Scientist: The target is the bacterial UPF0225 protein EBS_1328: MTACHCGSGLAYADCCGPFIAGERPAPTAEALMRSRYSAYVVEAIDYLGETLHPEHRSDWDRAATARWAAASQWLGLEVVATEGGGPDEETGMVEFIARFTENGQPRRHHERSRFARVDGRWYYVDGEIPKPQTQRKEGPRVGRNDPCPCGSGKKFKKCCGQ

The starting design is an 88-residue minibinder: NSEEELEEYNYDIAEYIAWDIEELLEEFEFEDEEALKEIERKLEYLRDFVDENEMDEEMREWVRKLFREYYALKDEFLSYQIAMKFIR

Predicted starting complex, target first:
């Protein structure tokens, strides 16, 4: 009995295996996303193509996908968040981090991926790479040597900017 | 005195460059690789300028913070390039 590659804590045969084997469709967006990750690990390339939304298949390169999956050492998957994607819903988002090596170099892939259900089946639509958050103050910028905005006549650094 | 005025002038220049870099980091779009190169060039210039003028620890920490933000963004950009080339 082999633990599932997607890190769900379930056995592969009770998690992603049946979906990849075509025994039943993934019931949620998260299940589809986990199964697509496992498909990269086990090199089930046809499954990756079959689960792409039809609108996005024209740009998909099967041979390149197969080469990349084979050349990568897969280190793990973390599901960060989900929005929608339940068994009775029509759209969903799954945010995840996949870790792997490429040419001996550790890499990570962080994506917020969109999924849609078409005729009862979930498909991967597209995704975006989240930008790191910044922690900057809002409001007008005041230089250290500028006149203080309080109106004191002093430089900011010698007044409100202490 | 003119020495203090020059120090203040140079510090103001460093602040403007740092603010420019912050704006570029906030506006960056992953499709724009040239923007990432521009941010790096400005960061390297700012670091050298701050070192040459022996600016205080507050400004040096600001520069280090900007470099940390740049490298975090660069790592995400590399992930984006990999995804666009091979997964999607």
């Amino acid at each position: 009995m082999t633990a599932c590659h997607c890190g769900s804590g379930l056995a592969y045969a009770d998690c992603c295996g049946p979906f990849i084997a075509g025994e039943r469709p993934a019931p949620t967006a998260e299940a589809l996303m986990r199964s697509r990750y496992s498909a990269y690990v086990v090199e089930a390339i046809d499954y990756l193509g079959e689960t792409l939304h039809p609108e996005h298949r024209s740009d998909w390169d099967r041979a390149a996908t197969a080469r990349w999956a084979a050349a990568s050492q897969w280190l793990g998957l973390e599901v960060v968040a989900t929005e929608g994607g339940g068994p009775d819903e029509e759209t969903g988002m799954v945010e995840f981090i996949a870790r792997f090596t490429e040419n001996g170099q550790p890499r990570r892939h962080h994506e917020r991926s969109r999924f849609a259900r078409v005729d009862g089946r979930w498909y991967y639509v597209d995704g975006e790479i989240p930008k790191p958050q910044t922690q900057r103050k809002e409001g007008p910028r005041v230089g250290r040597n500028d006149p203080c905005p309080c109106g004191s006549g002093k430089k900011f650094k010698k007044c409100c900017g202490q | 005195n003119s020495e203090e005025e020059l120090e203040e002038y140079n510090y103001d220049i460093a602040e403007y460059i740092a603010w420019d870099i912050e704006e570029l980091l906030e506006e960056f779009e992953f499709e724009d690789e040239e923007a990432l190169k521009e941010i790096e060039r400005k960061l390297e210039y700012l670091r050298d300028f701050v070192d040459e003028n022996e600016m205080d620890e507050e400004m040096r920490e600001w520069v280090r913070k900007l470099f940390r933000e740049y490298y975090a963004l660069k790592d995400e950009f590399l992930s984006y390039q990999i995804a666009m080339k091979f997964i999607r």

How does it sit?

Colleague: Every structure and binding outcome here is computed rather than measured. The binder's first helix follows a long, basic target loop, including Arg136, Arg141 and Arg144. Its third helix runs past target Pro132 and Ile129 toward His109 and Trp68.

Scientist: Binder Trp19 lies against target Arg141 through Gly143, Glu22 and Glu26 pair with target Arg136, and Glu76 with target Arg108. Would Trp19Asp/Glu22Lys/Glu26Asp/Glu76Pro be a step backward?

Colleague: Yes, predicted binding worsens, and no reliable pose emerges. Lysine facing arginines and proline within a helix are plausible causes, though neither is isolated.

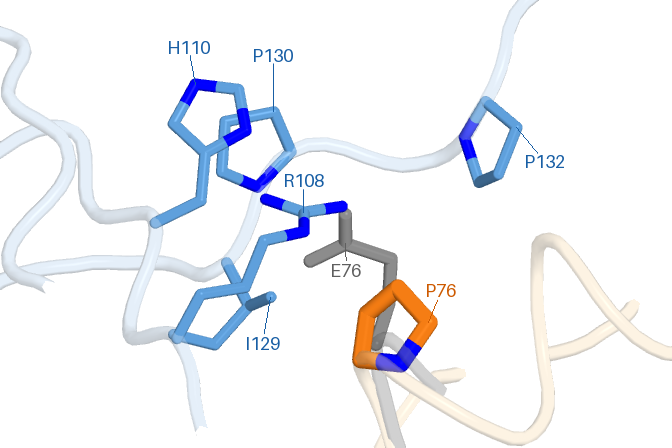
Glu76Pro overlaid on the earlier pose near target Arg108 and Pro132, with the old side chain gray, the new orange and target residues blue. The close-ups each come from a single predicted structure, whose polar contacts are dashed; only those that persist from model to model count as bonds in the text.

Scientist: Binder Glu23 only grazes target Arg141. If Glu23Asp were made, would binding suffer?

Colleague: No, predicted binding improves greatly. Asp23 forms a salt bridge with that arginine, probably because the shorter side chain positions its charge better. Binder Glu26 and Glu69 also gain hydrogen bonds to the target loop. This variant becomes the template, the best design so far, on which further substitutions are made.

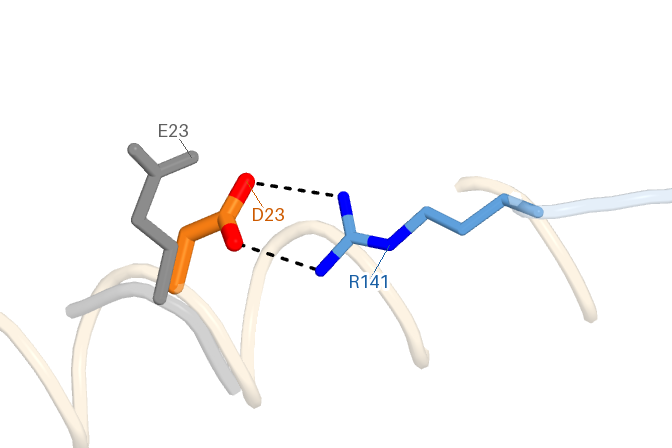
Glu23Asp beside target Arg141.

Scientist: Binder Asp12 hydrogen-bonds to target Asn145, Glu22 bridges target Arg136 and Arg141, and Ile87 rests against target Trp68 and His109. Does Asp12Met/Glu22Asp/Ile87Thr hold on as well as before?

Colleague: No, it is predicted to hold far less well. Without a dependable pose, contacts cannot explain why.

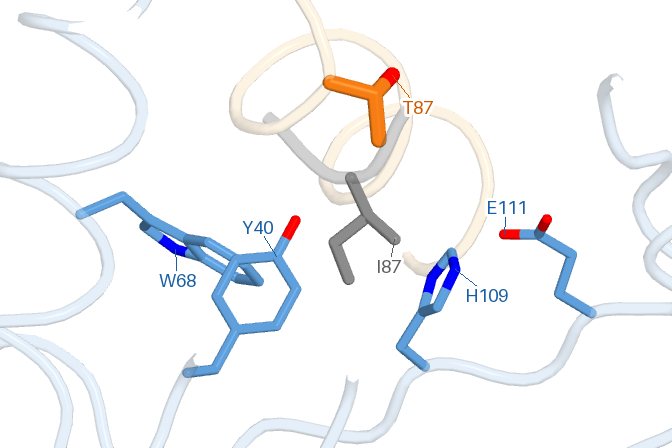
Ile87Thr overlaid on the earlier pose near target Trp68 and His109.

Scientist: Binder Tyr11 and Asp56 hold target Arg144, Leu73 meets target Lys131 and Pro132, and Ala83 skims target His109. Could Tyr11Gln/Asp56Gln/Leu73Met/Ala83Ser weaken the interaction?

Colleague: Yes, the prediction is much weaker. Although Ser83 hydrogen-bonds to target His109, Gln11 loses the tyrosine's hydrogen bond and Gln56 replaces a salt bridge with a hydrogen bond. A looser grip on target Arg144 may contribute.

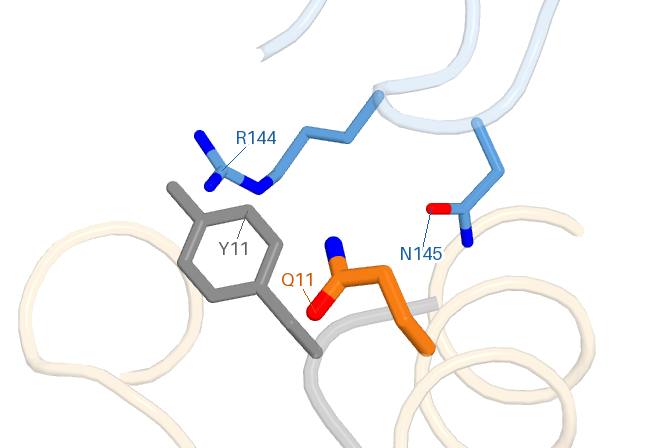
Tyr11Gln beside target Arg144 and Asn145.

Scientist: Binder Trp19 covers target Arg141 through Gly143, while Phe30 and Glu76 both touch target Ile129. Would Trp19Asp/Phe30Trp/Glu76Met set the binder back?

Colleague: Yes, predicted binding worsens sharply, with no trustworthy pose. Losing the broad ring at position 19 may matter, but the effects cannot be separated.

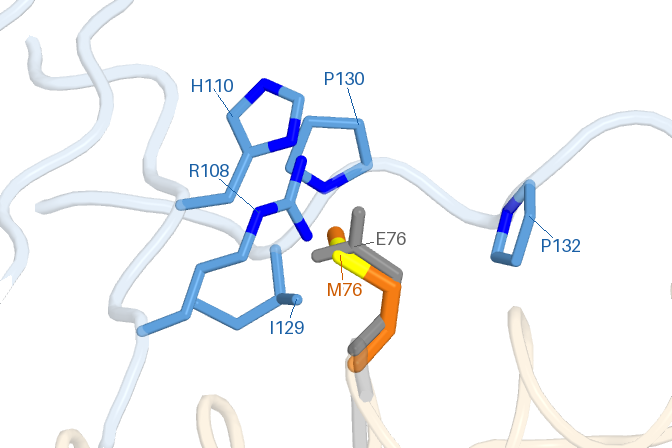
Glu76Met near target Arg108, His110 and Ile129.

Scientist: Binder Glu15 touches target Gly143 and hydrogen-bonds to the backbone of target Arg144. With Glu15Tyr, would binding suffer?

Colleague: No, it is expected to hold steady. Tyr15 makes little contact, but binder Asp12 takes over both interactions, which may compensate. The template keeps Glu15.

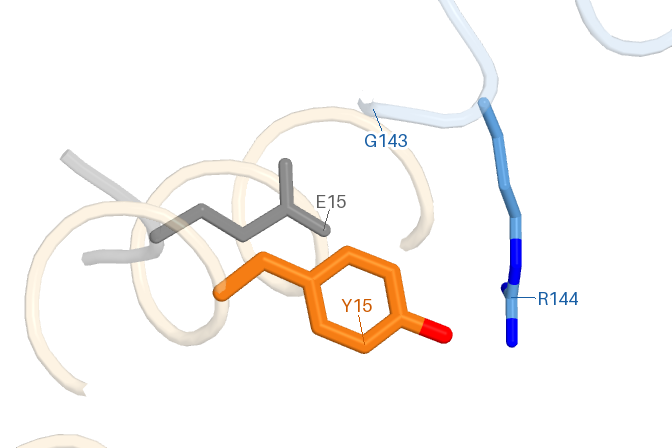
Glu15Tyr beside target Gly143 and Arg144.

Scientist: Binder Ile87 sits against target Trp68 and His109. Does Ile87Phe hold on as well?

Colleague: No, its predicted hold is weaker. The ring keeps both partners and adds target Tyr40, so the contacts do not explain the decline.

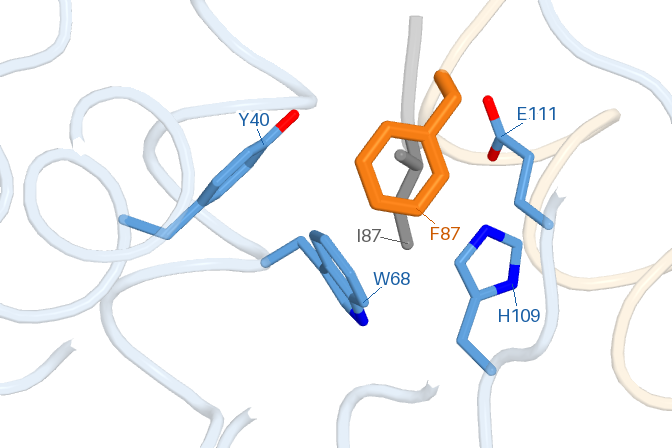
Ile87Phe among target Tyr40, Trp68 and His109.

Scientist: Binder Ala72 touches target Pro132, Glu76 bonds with target Arg108 and His110, and Arg88 brushes target Trp60. Could Ala72Val/Glu76Leu/Arg88Trp weaken the interaction?

Colleague: Yes, it is predicted to. Trp88 nestles among target Tyr40, Trp74 and Phe96, but Leu76 lacks the glutamate's polar contacts, and binder Glu69 and Ser79 lose hydrogen bonds to the target backbone. The new packing may come at the expense of fit elsewhere.

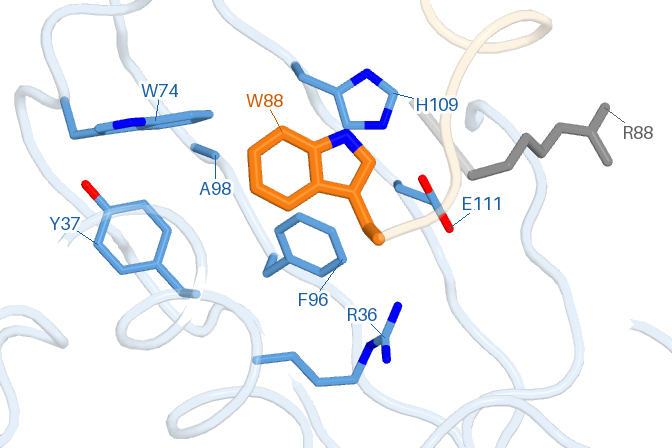
Arg88Trp near target Trp74 and Phe96, with the old binder overlaid on the new pose.

Scientist: Binder Trp19 and Glu69 grip the target loop, Ala83 grazes target Ile129, and Ile87 meets target Trp68. Would Trp19Phe/Glu69Arg/Ala83Leu/Ile87Arg be a step backward?

Colleague: Yes, a large one in the predictions. Leu83 gains packing and Arg87 shifts to target Tyr124, but Phe19 covers less of the loop and Arg69 has no stable partner. Charge reversal beside target Arg136, which also loses binder Glu22, may be responsible.

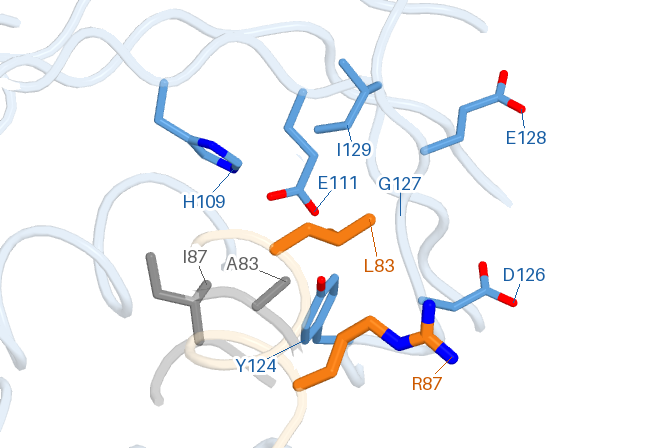
Ala83Leu/Ile87Arg near target Tyr124, Gly127 and Ile129.

Scientist: Binder Ile82 fits against target Trp68, Phe100 and His109. If Ile82Met were made, would binding suffer?

Colleague: Yes, predicted binding suffers. Methionine loses the histidine contact, suggesting that branched isoleucine fills this aromatic patch better than a flexible chain.

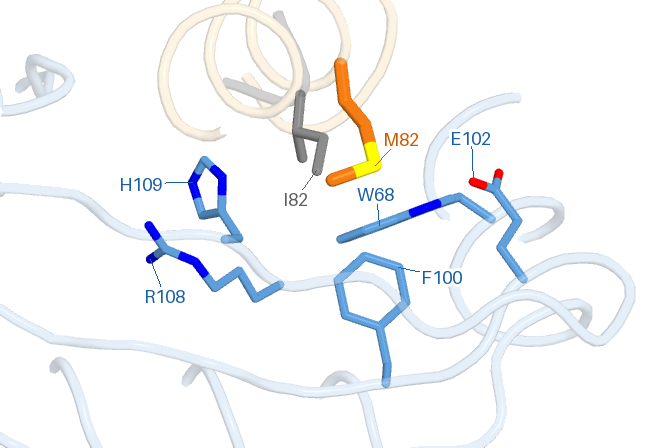
Ile82Met among target Trp68, Phe100 and His109.

Scientist: Binder Glu8 pairs with target Lys155 and Lys157, and Phe86 touches target Trp68. Binder Asp75 and Ala83 scarcely reach target Arg108 and Ile129, respectively. Does Glu8Asp/Asp75Glu/Ala83Leu/Phe86Tyr hold on as well?

Colleague: Yes, and the prediction is even better. Asp8 keeps both salt bridges, Glu75 pairs with target Arg108, Leu83 lies against target Gly127 and Ile129, and Tyr86 adds target Ala64 and Thr65. Fuller contact along the third helix probably helps, though no substitution earns sole credit. This becomes the template.

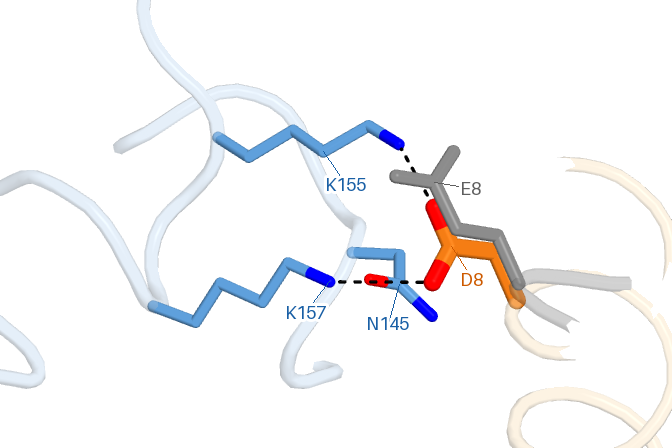
Glu8Asp beside target Asn145, Lys155 and Lys157.

Scientist: Binder Glu4 brushes target Lys158, Tyr11 leans on target Arg144, Glu58 lacks a lasting partner, and Ile82 fills the aromatic patch. Could Glu4Val/Tyr11Ala/Glu58Asp/Ile82Glu weaken the interaction?

Colleague: Yes, modelled binding weakens greatly. Ala11 loses the arginine, while Glu82 gives up the aromatic packing and sits near target Glu102. Lost packing and charge repulsion are likely contributors.

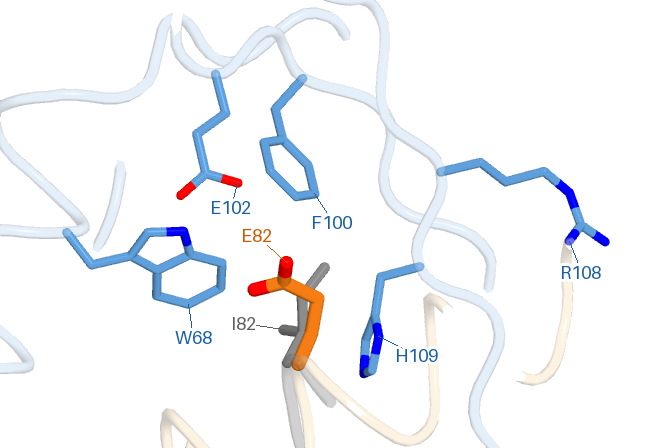
Ile82Glu near target Trp68, Phe100 and Glu102.

Scientist: Binder Leu25 bonds through its backbone to target Lys131, Asp51 has no regular target contact, and Glu76 engages target Arg108, His110, Ile129 and Pro132. Would Leu25Met/Asp51Arg/Glu76Ala be a step backward?

Colleague: No, a predicted step forward, and the new template. Met25 keeps the backbone bond, Arg51 remains uninvolved, and Ala76 touches only target Pro132. The backbones of binder Tyr86 and Ile87 gain hydrogen bonds to target Tyr40 and Arg36. Perhaps alanine lets the helix settle differently, but its effect is not isolated.

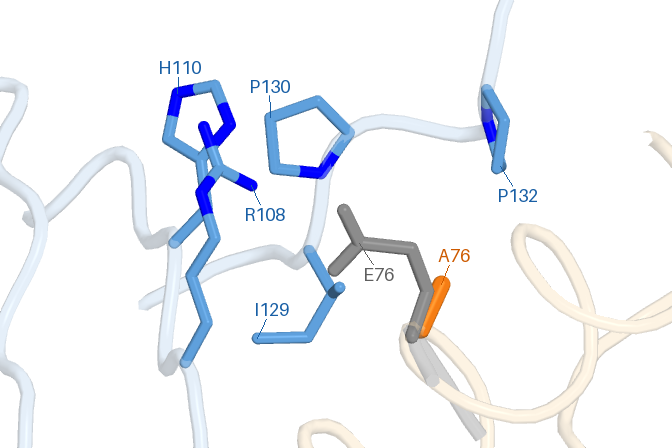
Glu76Ala near target Arg108, His110 and Pro132.

Scientist: Binder Glu26 bonds with target Lys131, Thr134 and Arg136, Ala72 touches target Pro132, and Leu73 target Lys131. With Glu26Asp/Ala72Asp/Leu73Ile, would binding suffer?

Colleague: No, computed binding stays about level. Asp26 preserves those bonds, and Asp72 and Ile73 both meet target Pro132, which probably explains the tolerance. The template is unchanged.

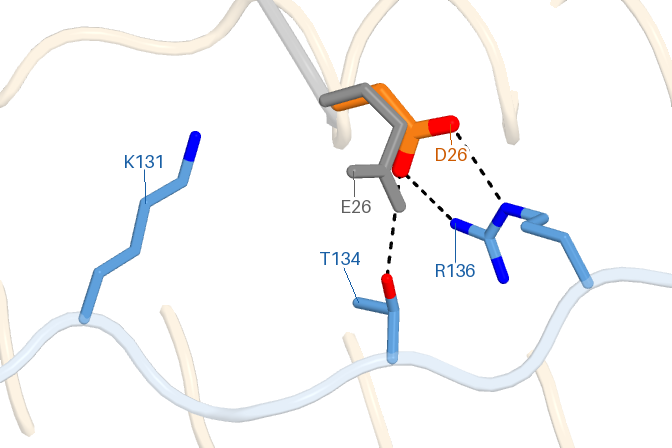
Glu26Asp beside target Lys131, Thr134 and Arg136.

Scientist: Binder Ser79 hydrogen-bonds to the backbone of target Arg108 and touches target His109 and Ile129. Does Ser79Trp hold on as well?

Colleague: No, its predicted hold is far weaker. Trp79 reaches target Trp68 and Phe100, but binder Ile82 loses that phenylalanine, and the hydrogen bonds to target Tyr40 and Arg36 disappear. The bulky ring seems to displace its neighbours.

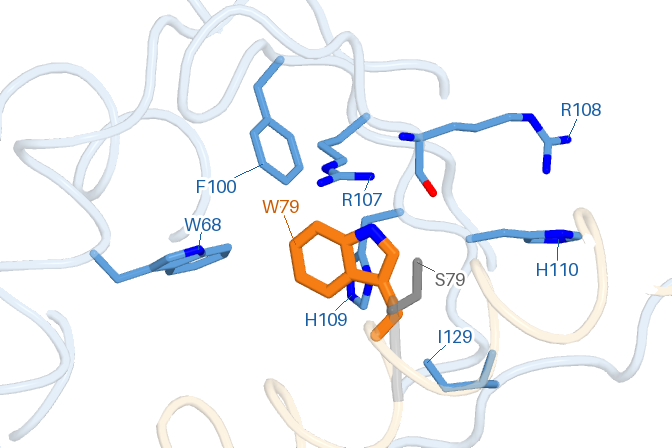
Ser79Trp among target Trp68, Phe100, Arg108 and His109.

Scientist: Binder Asp23 pairs with target Arg141, Glu69 with target Arg136, and Ile87 now rests on target His109 and Tyr124. Could Asp23Gln/Glu69Trp/Ile87Phe weaken the interaction?

Colleague: Yes, weaker binding is expected. Gln23 hydrogen-bonds to target Arg136 and both rings add packing, but both salt bridges vanish, as does binder Glu22's bridge to target Arg141. Extra packing apparently fails to replace the charge pairing.

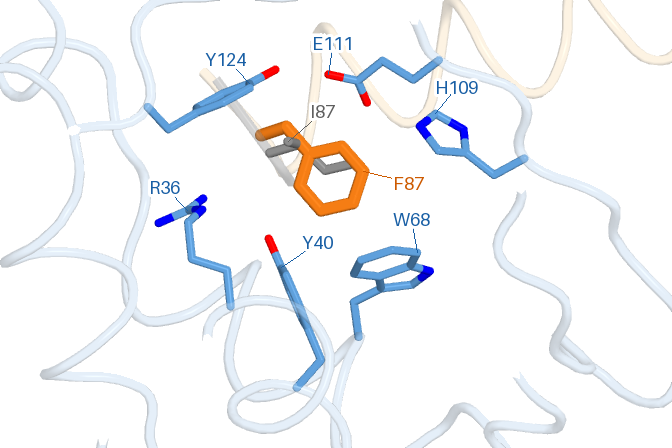
Ile87Phe among target Tyr40, Trp68, His109 and Tyr124.

Scientist: Binder Glu22 bridges target Arg136 and Arg141, Ala72 and Leu73 meet target Pro132 and Lys131, and Glu75 now only skims target Arg108. Would Glu22Ile/Ala72Ile/Leu73Val/Glu75Lys set the binder back?

Colleague: Yes, predicted binding worsens greatly. Ile22 touches target Gln135 instead, Ile72 and Val73 meet target Pro132, and Lys75 finds no steady partner. Removing the acid between two arginines plausibly contributes.

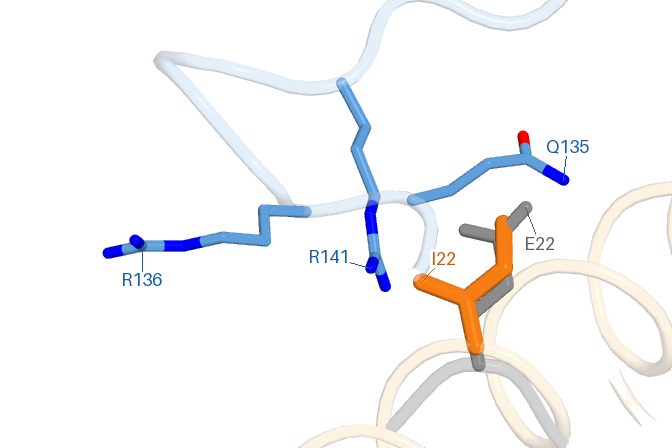
Glu22Ile near target Gln135, Arg136 and Arg141.

Scientist: Which design comes out best?

Colleague: The template carrying Glu8Asp/Glu23Asp/Leu25Met/Asp51Arg/Asp75Glu/Glu76Ala/Ala83Leu/Phe86Tyr. It is predicted to bind far better than the start, with a confidently modelled interface. Its sequence is: NSEEELEDYNYDIAEYIAWDIEDLMEEFEFEDEEALKEIERKLEYLRDFVRENEMDEEMREWVRKLFREYYALKEAFLSYQILMKYIR

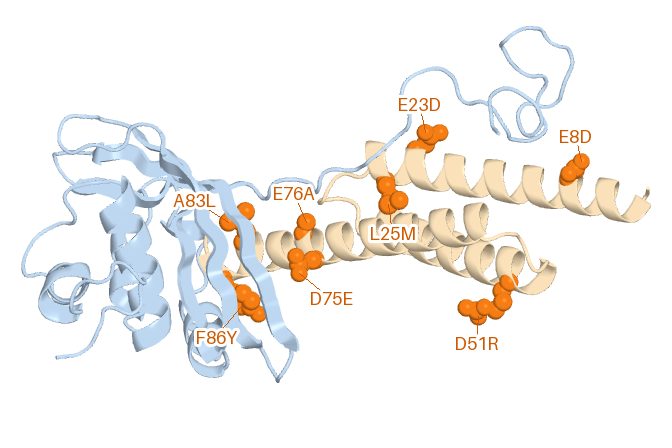
The final complex, with the target pale blue, the binder pale orange and side chains that differ from the start as orange spheres.

Scientist: What does this target want from a binder?

Colleague: The predictions favor acids facing its basic loop, at binder positions 8, 22, 23, 26, 56 and 69, with aspartate at 23 the clearest individual gain. Either acid seems acceptable at 8 and 26, and position 15 tolerates tyrosine. Binder Tyr11 and Trp19 supply aromatic packing along that loop, although their value is inferred only from combined substitutions.

On the binder's third helix, the predictions favor a small serine at 79 and branched isoleucines at 82 and 87. Ala76, Leu83 and Tyr86 belong to favorable combinations. They disfavor removing or reversing the charges facing target Arg136 and Arg141, and probably also proline within the helix or an acid at 82. Bulk is no guarantee: tryptophan at 79 and phenylalanine at 87 each reach new target residues, yet each lowers predicted binding.